# Designing a minibinder against 5-formyltetrahydrofolate cyclo-ligase

The target is 5-formyltetrahydrofolate cyclo-ligase from Actinomycetes.

Target sequence: MLVAAYVPVGREPGGPGLVPSLAAHARVLLPVLLPDNDLDWAAYPSATPSRLVDGPHGLREPDSPRLGVTAVTEARIVFVPALAVDRRGVRMGRGGGSYDRALARLSADTYVVALLHDGELLDHVPSEPHDRPVHAAITPGGGLTVFDT

Starting binder: QSMYSDIREALKNPKKFGGQNHLPQVGGGVSSADEEEVEEEDDNEEDFTEKQLKKKIKRLEKKIKKAKNPKVKKRLKKRKFRAELWLQRLQAQ

Co-folded model of the target and the binder:
């Protein structure tokens, strides 16, 4: 199974165990931030020494071959960071639009899961017409919440 | 609870049905959404101090009061909401 995820940095949810935990059960794509804020993708080489390097904004990025901005469309599940999500699946991110672009490429069949801290699953998050909703969210205290479909 | 057990739970149930919520996501990248104004003040908010975030929120409140265009006002309100989320995350530590 192929999944897409991120390497948590700073105050992002998920912690340093996110990618290793996923890599024990799946092949993992990790984002590479482009100058225009789009996301390229590269494989996490879980079977060989990890090759994560410093990227923009303190990000940790794979030094593996870049697969293209559309590579995320092959993932069965996409794990995304968020500042907040509401019960409609509306997600607010960091503001650069990177994940909005990536999520917009996905078919309806791809499962999108946001990671949050406790208290970040809200009643309402403001949305734009082009925002792609998420299907579920994970919080440390609340576990996995799947939104009604 | 450990987030990693919940992450593994999500992997076991990958057949999430196309749960498009009622919020319209129309036309994917055919609109100008990717060309929305570069958000001039959104980089580095993660690194802002509490004082810097409060100052940004107050500045956005003033811009919202002066805005006449409903689309501009909505965008400013969204930027303020995001700054408030960063402040909340910082204060929750």
């Amino acid at each position: 199974m192929l999944v897409a995820a991120y390497v948590p940095v700073g105050r992002e949810p998920g912690g340093p165990g996110l990618v290793p935990s996923l890599a024990a059960h799946a092949r993992v794509l990790l984002p590479v931030l482009l100058p225009d804020n789009d996301l390229d993708w590269a494989a996490y080489p879980s079977a060989t020494p990890s090759r994560l390097v410093d990227g923009p904004h303190g990000l940790r990025e794979p030094d593996s071959p870049r697969l293209g901005v559309t590579a995320v469309t092959e993932a069965r599940i996409v794990f995304v960071p968020a500042l907040a999500v509401d019960r409609r699946g509306v997600r607010m991110g960091r503001g650069g639009g990177s994940y909005d672009r990536a999520l917009a490429r996905l078919s309806a069949d791809t499962y999108v899961v946001a990671l949050l801290h406790d208290g970040e699953l809200l009643d309402h998050v403001p949305s734009e017409p082009h925002d792609r909703p998420v299907h579920a969210a994970i919080t440390p205290g609340g576990g996995l919440t799947v939104f009604d479909t | 609870q450990s987030m990693y057990s919940d992450i593994r739970e999500a992997l076991k149930n990958p057949k999430k049905f196309g749960g498009q919520n009622h919020l319209p996501q129309v036309g994917g990248g055919v609109s100008s959404a990717d060309e929305e104004e570069v958000e001039e003040e959104d980089d580095n908010e993660e690194d802002f101090t509490e004082k810097q975030l409060k100052k940004k929120i107050k500045r956005l409140e003033k811009k919202i009061k002066k805005a006449k265009n409903p689309k501009v006002k909505k965008r400013l309100k969204k930027r303020k909401f995001r700054a408030e989320l960063w402040l909340q995350r910082l204060q929750a530590q």

Every structure and outcome here is a computational prediction, and none comes from an experiment.

## The binder's loops and Arg89

The first design changes binder Ser2 to Gly and His22 to Arg, both loop residues with no lasting hold on the target. Predicted binding is about the same. Neither replacement finds a steady partner, and the starting binder remains the best design so far.

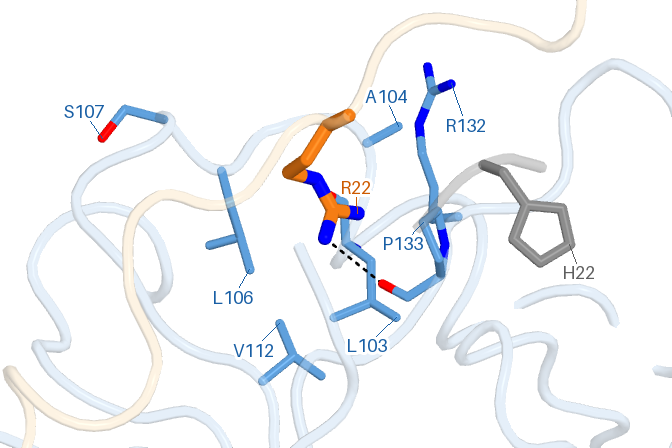
His22 to Arg near target Arg132 and Pro133, with the old binder overlaid on the new pose, the old side chain gray, the new one orange and target residues blue. The close-ups each come from a single predicted structure, whose polar contacts are dashed; some don't hold up in repeat predictions, and the text doesn't count them.

Next come Gly27 to Glu and Glu41 to Tyr, again at loop positions free of the target. The modelled interface is no better or worse, and neither is kept. Glu27 grazes target His130 and Tyr41 lies against target Gly95 and Gly96, but these contacts seem to add little.

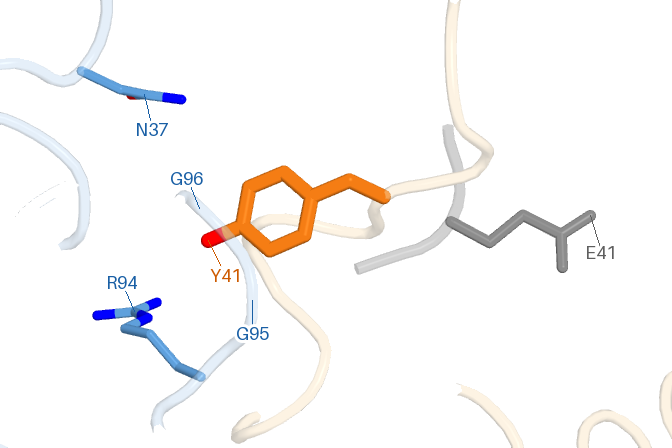
Glu41 to Tyr beside target Arg94, Gly95 and Gly96.

The following design pairs Lys16 to Met with Arg89 to Ile. Lys16 only brushes target Val146. Arg89, on the binder's third helix, hydrogen-bonds to the backbone of target Arg11 and Ala82, rests against Arg11, Leu83 and His117, and forms a salt bridge with Glu120. Expected affinity hardly changes, and the pair is set aside. Met16 meets target Leu144, while Ile89 retains only its contact with Arg11. The binder also shifts, so the new placement or Met16 may offset the lost polar bonds.

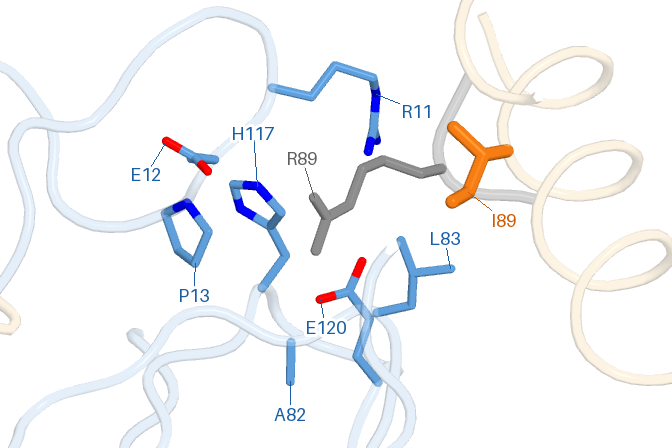
Arg89 to Ile among target Arg11, Ala82, Leu83, His117 and Glu120.

## The target's sheet and the binder's first helix

Three loop substitutions come together: Phe17 to Leu, His22 to Arg and Asp47 to Asn. Phe17 skims target His135, and the other two have no steady partner. This is a better predicted binder, and all three are carried forward in the best design so far. Leu17 settles against Ile77, Tyr111, Val113 and Leu144, a hydrophobic patch on the target's strands, while Arg22 and Asn47 only graze target His135 and Arg11, respectively. Burial of the branched leucine is the likeliest explanation, though it is not tested alone.

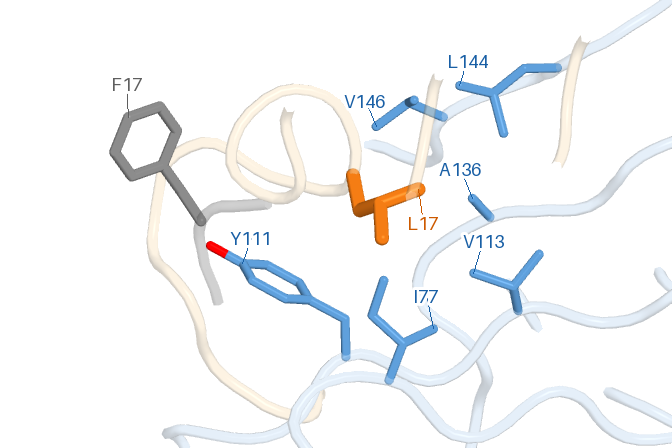
Phe17 to Leu by target Ile77, Tyr111, Val113 and Leu144, with the old binder overlaid on the new pose.

On that background, the next design makes Gln20 to Lys, Gly27 to Glu and Asp43 to Pro. Gln20 is free, Gly27 brushes target Pro129, and Asp43 lightly meets target Arg94, Gly95 and Gly96. The complex is predicted to be about as stable as before, so none is retained. Lys20 grazes target Asp109, Glu27 stays by Pro129 and Pro43 leans on target His57, apparently all peripheral contacts.

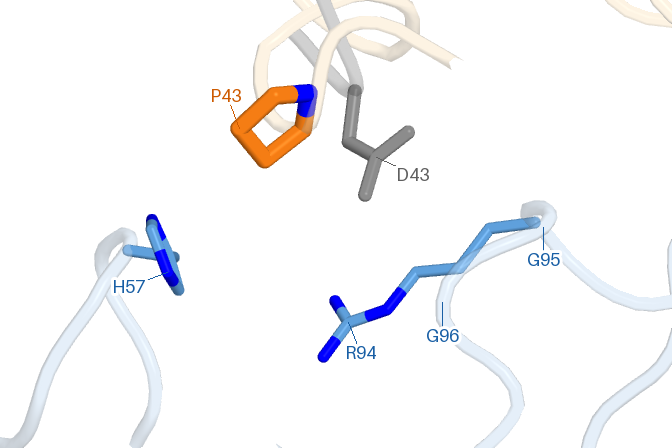
Asp43 to Pro near target His57, Arg94, Gly95 and Gly96.

In the binder's first helix, Met3 to Tyr accompanies Asp6 to Ile. Met3 lies against target Leu115, Ile138 and Pro140, and Asp6 against Ile138 and Gly143. The modelled interface holds level, and the best design so far stands. Tyr3 adds contact with target Gly14 and a hydrogen bond to the Leu116 backbone, and Ile6 reaches Leu144. Binder Tyr4 and Leu11 give up some contacts, however, which may cancel the gains.

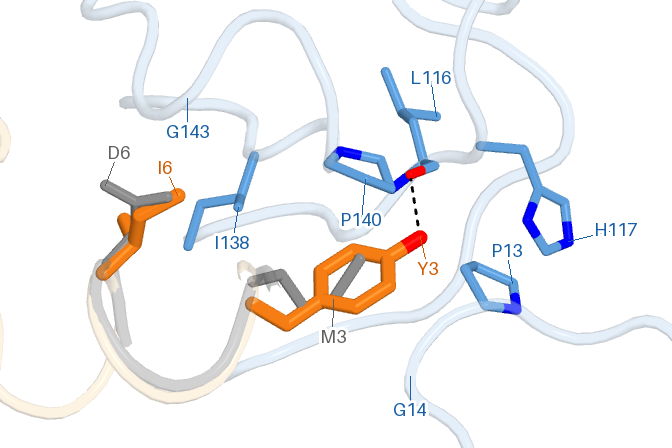
Met3 to Tyr and Asp6 to Ile around target Gly14, Leu116, Ile138, Pro140 and Gly143.

## The third helix and the loop over the sheet

Gln88 to Asn and Arg89 to His alter neighbors on the binder's third helix. Gln88 hydrogen-bonds to the backbone of target Gly119, and Arg89 links target Arg11, Ala82 and Glu120. The pair is expected to reduce affinity and is dropped. Asn88 has no steady partner, and His89 only skims Arg11, Leu83 and Glu120. The shorter side chains probably cannot span the gap, although their separate costs are unknown.

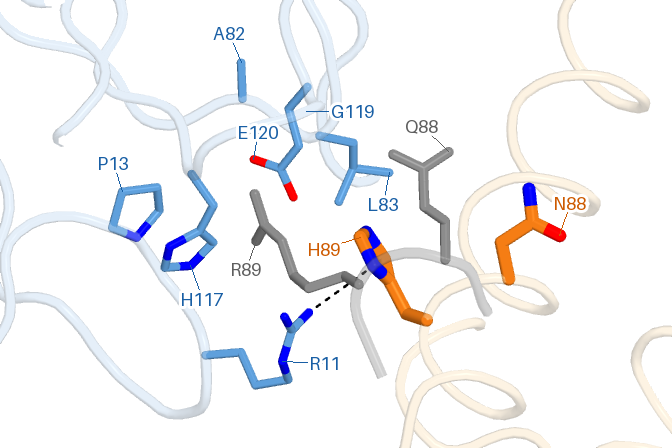
Gln88 to Asn and Arg89 to His facing target Arg11, Ala82, Gly119 and Glu120.

Another design combines Leu17 to Phe with Leu23 to Trp. Leu17 occupies the hydrophobic patch on the target's sheet, and Leu23 rests on target His135. The result is a poorer predicted binder, so both leucines stay. Phe17 keeps target Tyr111 and Val113 but trades Ile77 and Leu144 for His135, Ala136 and Val146. Trp23 spreads over target Val112, Arg132, Pro133 and His135. This fits the idea that leucine suits the patch better than a flat ring, but the bulky tryptophan could also be responsible.

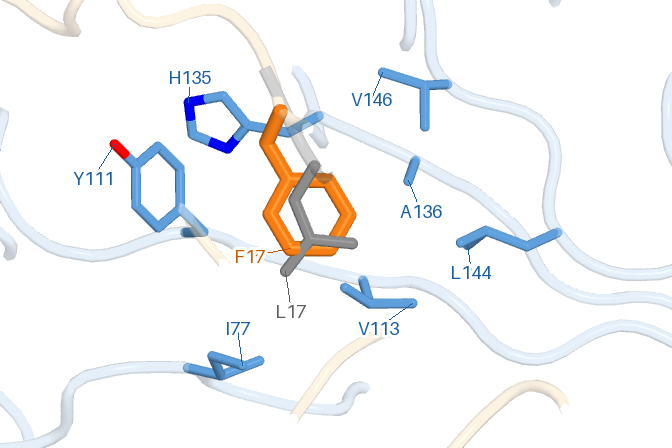
Leu17 to Phe against target Ile77, Tyr111, Val113, His135 and Leu144.

## Helix faces and the rim of the interface

Tyr4 to Phe, Leu11 to Tyr and Gln25 to Phe are tried together. Tyr4 hydrogen-bonds to the backbone of target Gly14, Gly17 and Leu18, Leu11 nestles against target Leu22, His25 and Phe79, and Gln25 brushes target Pro133. The modelled interface deteriorates, and the set is discarded. The binder adopts a different pose, with Phe4 on target Phe79, Ile138 and Leu144, Tyr11 bonded to the backbone of Leu116 and Ile138, and Phe25 by Val9, Leu59 and Arg94. Removing a hydroxyl and enlarging a buried residue could each unseat the first helix, but so broad a rearrangement cannot be pinned on one substitution.

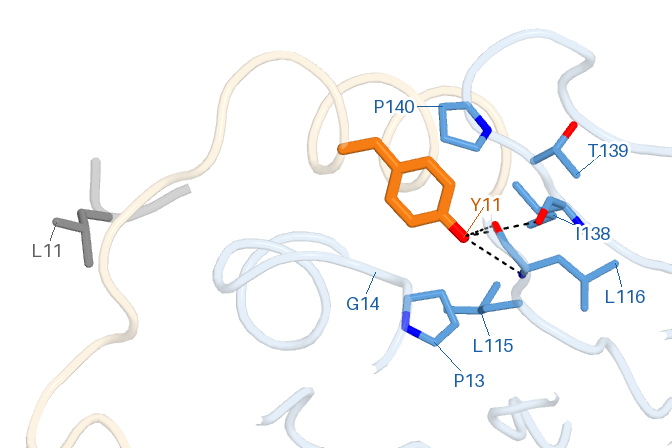
Leu11 to Tyr near target Gly14, Leu116, Ile138 and Pro140, with the old binder overlaid on the new pose.

The next design introduces Leu53 to Tyr in the binder's second helix and Leu85 to Ala in its third. Leu53 has no steady target contact, whereas Leu85 touches target Leu83, Ala84 and Met92. Together they are predicted to stabilize the complex, and both join the best design so far. Tyr53 hydrogen-bonds to target Arg11, and Ala85 retains only Leu83. The new bond may supply the gain, or the smaller residue may let the helix sit more comfortably; the two effects are not separated.

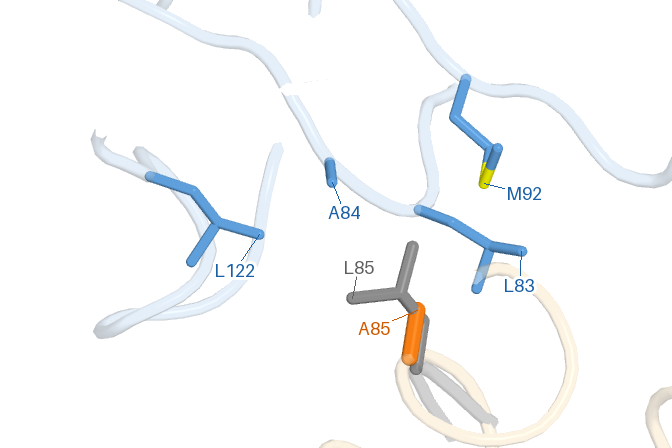
Leu85 to Ala beside target Leu83, Ala84 and Met92.

Lys12 to Phe comes with Gly18 to Ala. Lys12 is free at the end of the first helix, and Gly18 grazes target Tyr111 and Val146. Predicted affinity stays much the same, and neither is adopted. Phe12 rests on target His25 and Ala18 on Tyr111, so extra nonpolar contact at these edges seems to offer little.

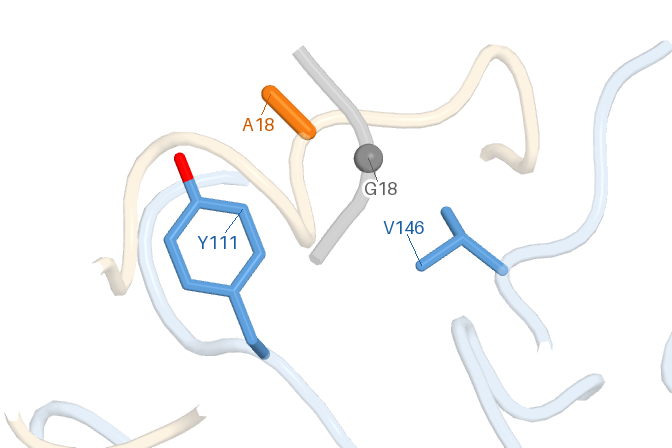
Gly18 to Ala next to target Tyr111 and Val146.

Then come Tyr4 to Trp, Asp6 to Gly and Asp43 to Pro. Tyr4 bonds to the backbone of target Gly14 and Gly17 and also touches Leu18 and Ser21. Asp6 contacts target Ile138 and Gly143, and Asp43 now has no steady partner. There is no clear change in the modelled interface, and the best design so far is unaltered. Trp4 gives up the hydrogen bonds and lies along target Ser21, Leu22 and His25, while Gly6 and Pro43 make only glancing contacts. The larger ring may compensate, which suggests that the tyrosine's bonds are replaceable.

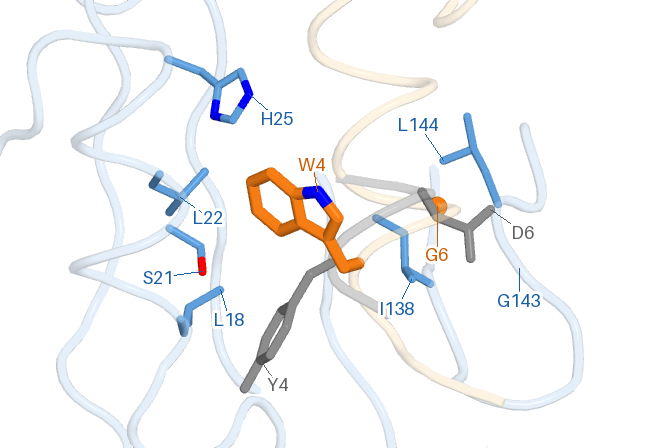
Tyr4 to Trp and Asp6 to Gly near target Ser21, Leu22, His25, Ile138 and Gly143.

## Around target Arg11 and Arg94

This design makes Arg22 to Leu, Phe48 to Leu and Arg89 to Asp. Arg22 brushes target Thr149, Phe48 has a backbone hydrogen bond with target Arg11, and Arg89 holds its network with Arg11, Ala82 and Glu120. Expected affinity falls sharply, and all three are rejected. Leu22 meets target His135 and Leu48 loses contact. Asp89 forms a salt bridge with Arg11 but puts negative charge beside Glu120, and binder Glu46 and Tyr53 both lose their bonds to Arg11. Charge repulsion and the disrupted bonding around Arg11 probably both contribute.

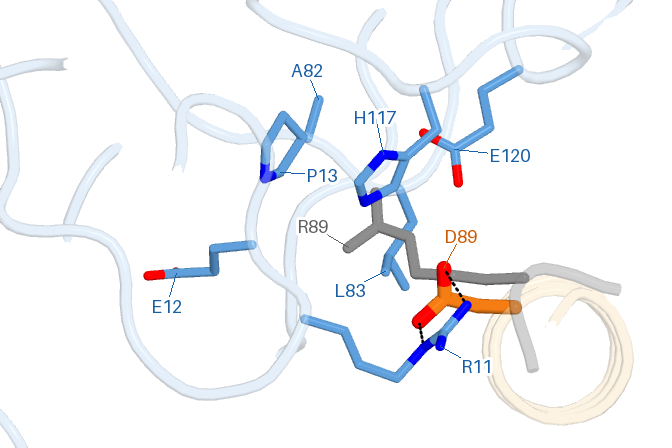
Arg89 to Asp among target Arg11, Ala82, His117 and Glu120.

Gln25 to Ala and Glu41 to Tyr replace loop residues that have no steady partner. The design is an equivalent predicted binder and is not taken forward. Ala25 stays free, and Tyr41 covers target Arg94, Gly95 and Gly96. As before, a ring on this target loop brings no evident benefit.

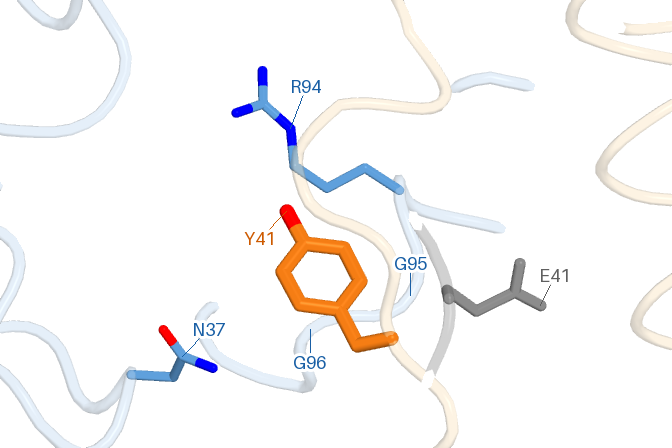
Glu41 to Tyr by target Asn37, Arg94, Gly95 and Gly96.

Pro14 to Arg, Glu35 to Tyr and Arg89 to Asn follow. Pro14 sits against target Met1, Arg76, Ile77 and Tyr111, Glu35 is free, and Arg89 bridges to target Glu120 and the nearby backbone. The combination is predicted to destabilize the complex severely, and is not kept. Arg14 bonds to the backbone of target Asp109 but comes close to the like charge of Arg76, and binder Leu17 loses Ile77 and Val113. Tyr35 grazes target Arg101. Asn89 hydrogen-bonds to Arg11 and Glu120, without the salt bridge or the contacts with Ala82, Leu83 and His117. Since the design with Ile89 held level, losing the arginine may not be the whole story, and the disturbed hydrophobic patch plausibly matters too.

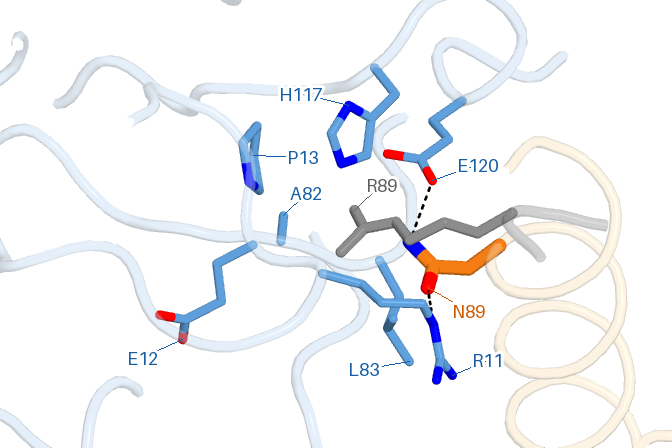
Arg89 to Asn facing target Arg11, Leu83, His117 and Glu120.

Glu39 to Asp, Phe48 to Tyr and Trp86 to Ile are made together. Glu39 is free, Phe48 has its backbone bond with target Arg11, and Trp86 lies against target Leu83 and Arg94. The modelled interface deteriorates, and the substitutions are left behind. Asp39 and Tyr48 have no steady partner, and Ile86 keeps only Leu83. Binder Glu46 loses its salt bridge to Arg94, and both it and Tyr53 lose their bonds to Arg11. The indole may help hold Arg94 in place, but those Arg11 bonds also disappear in the design with Leu48, so position 48 is a suspect as well.

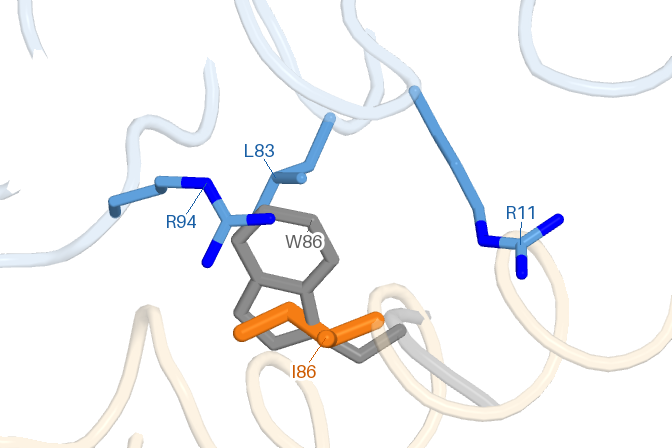
Trp86 to Ile near target Arg11, Leu83 and Arg94.

## What the target asks of a binder

The best design overall carries Phe17 to Leu, His22 to Arg, Asp47 to Asn, Leu53 to Tyr and Leu85 to Ala. It is a better predicted binder than the start, and its interface is modelled with confidence.

Final binder: QSMYSDIREALKNPKKLGGQNRLPQVGGGVSSADEEEVEEEDDNEENFTEKQYKKKIKRLEKKIKKAKNPKVKKRLKKRKFRAEAWLQRLQAQ

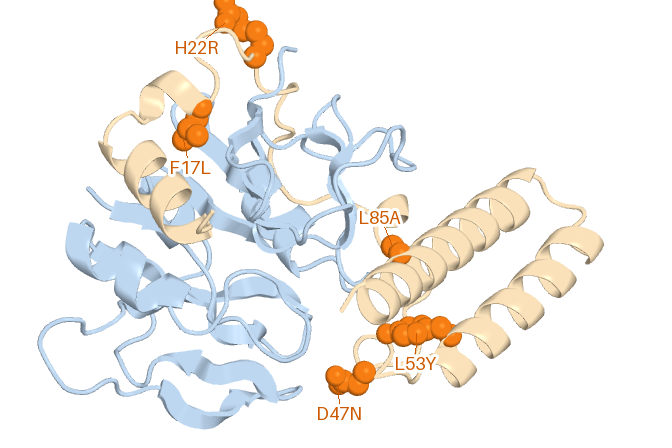
The whole final complex, with the target pale blue, the binder pale orange and side chains that differ from the start as orange spheres.

On the hydrophobic side of the interface, the predictions favor nonpolar residues at binder positions 3, 7 and 11, facing target Leu22, Phe79, Leu115 and Ile138, with Tyr or Trp at position 4. They favor Pro14 and the branched Leu17 over target Ile77, Tyr111, Val113 and Leu144.

On the more polar side, they favor the long side chains of Gln88 and Arg89, which reach the target backbone and, for the arginine, Glu120, although one shifted design tolerates Ile89. Binder Glu46, Phe48 and Tyr53 gather hydrogen bonds around target Arg11. Aromatic Trp86 and small Ala85 face target Leu83, while Lys78, Phe81 and Arg82, never varied, cover target Met92.

The predictions argue against short polar or acidic residues at position 89, positive charge beside target Arg76, added aromatic bulk at positions 17 and 23 together, and changes that loosen the bonds to Arg11. Extra contacts from the outlying loops generally bring no modelled gain. Because every design changes several residues, these preferences are firmer for the combinations than for any single side chain.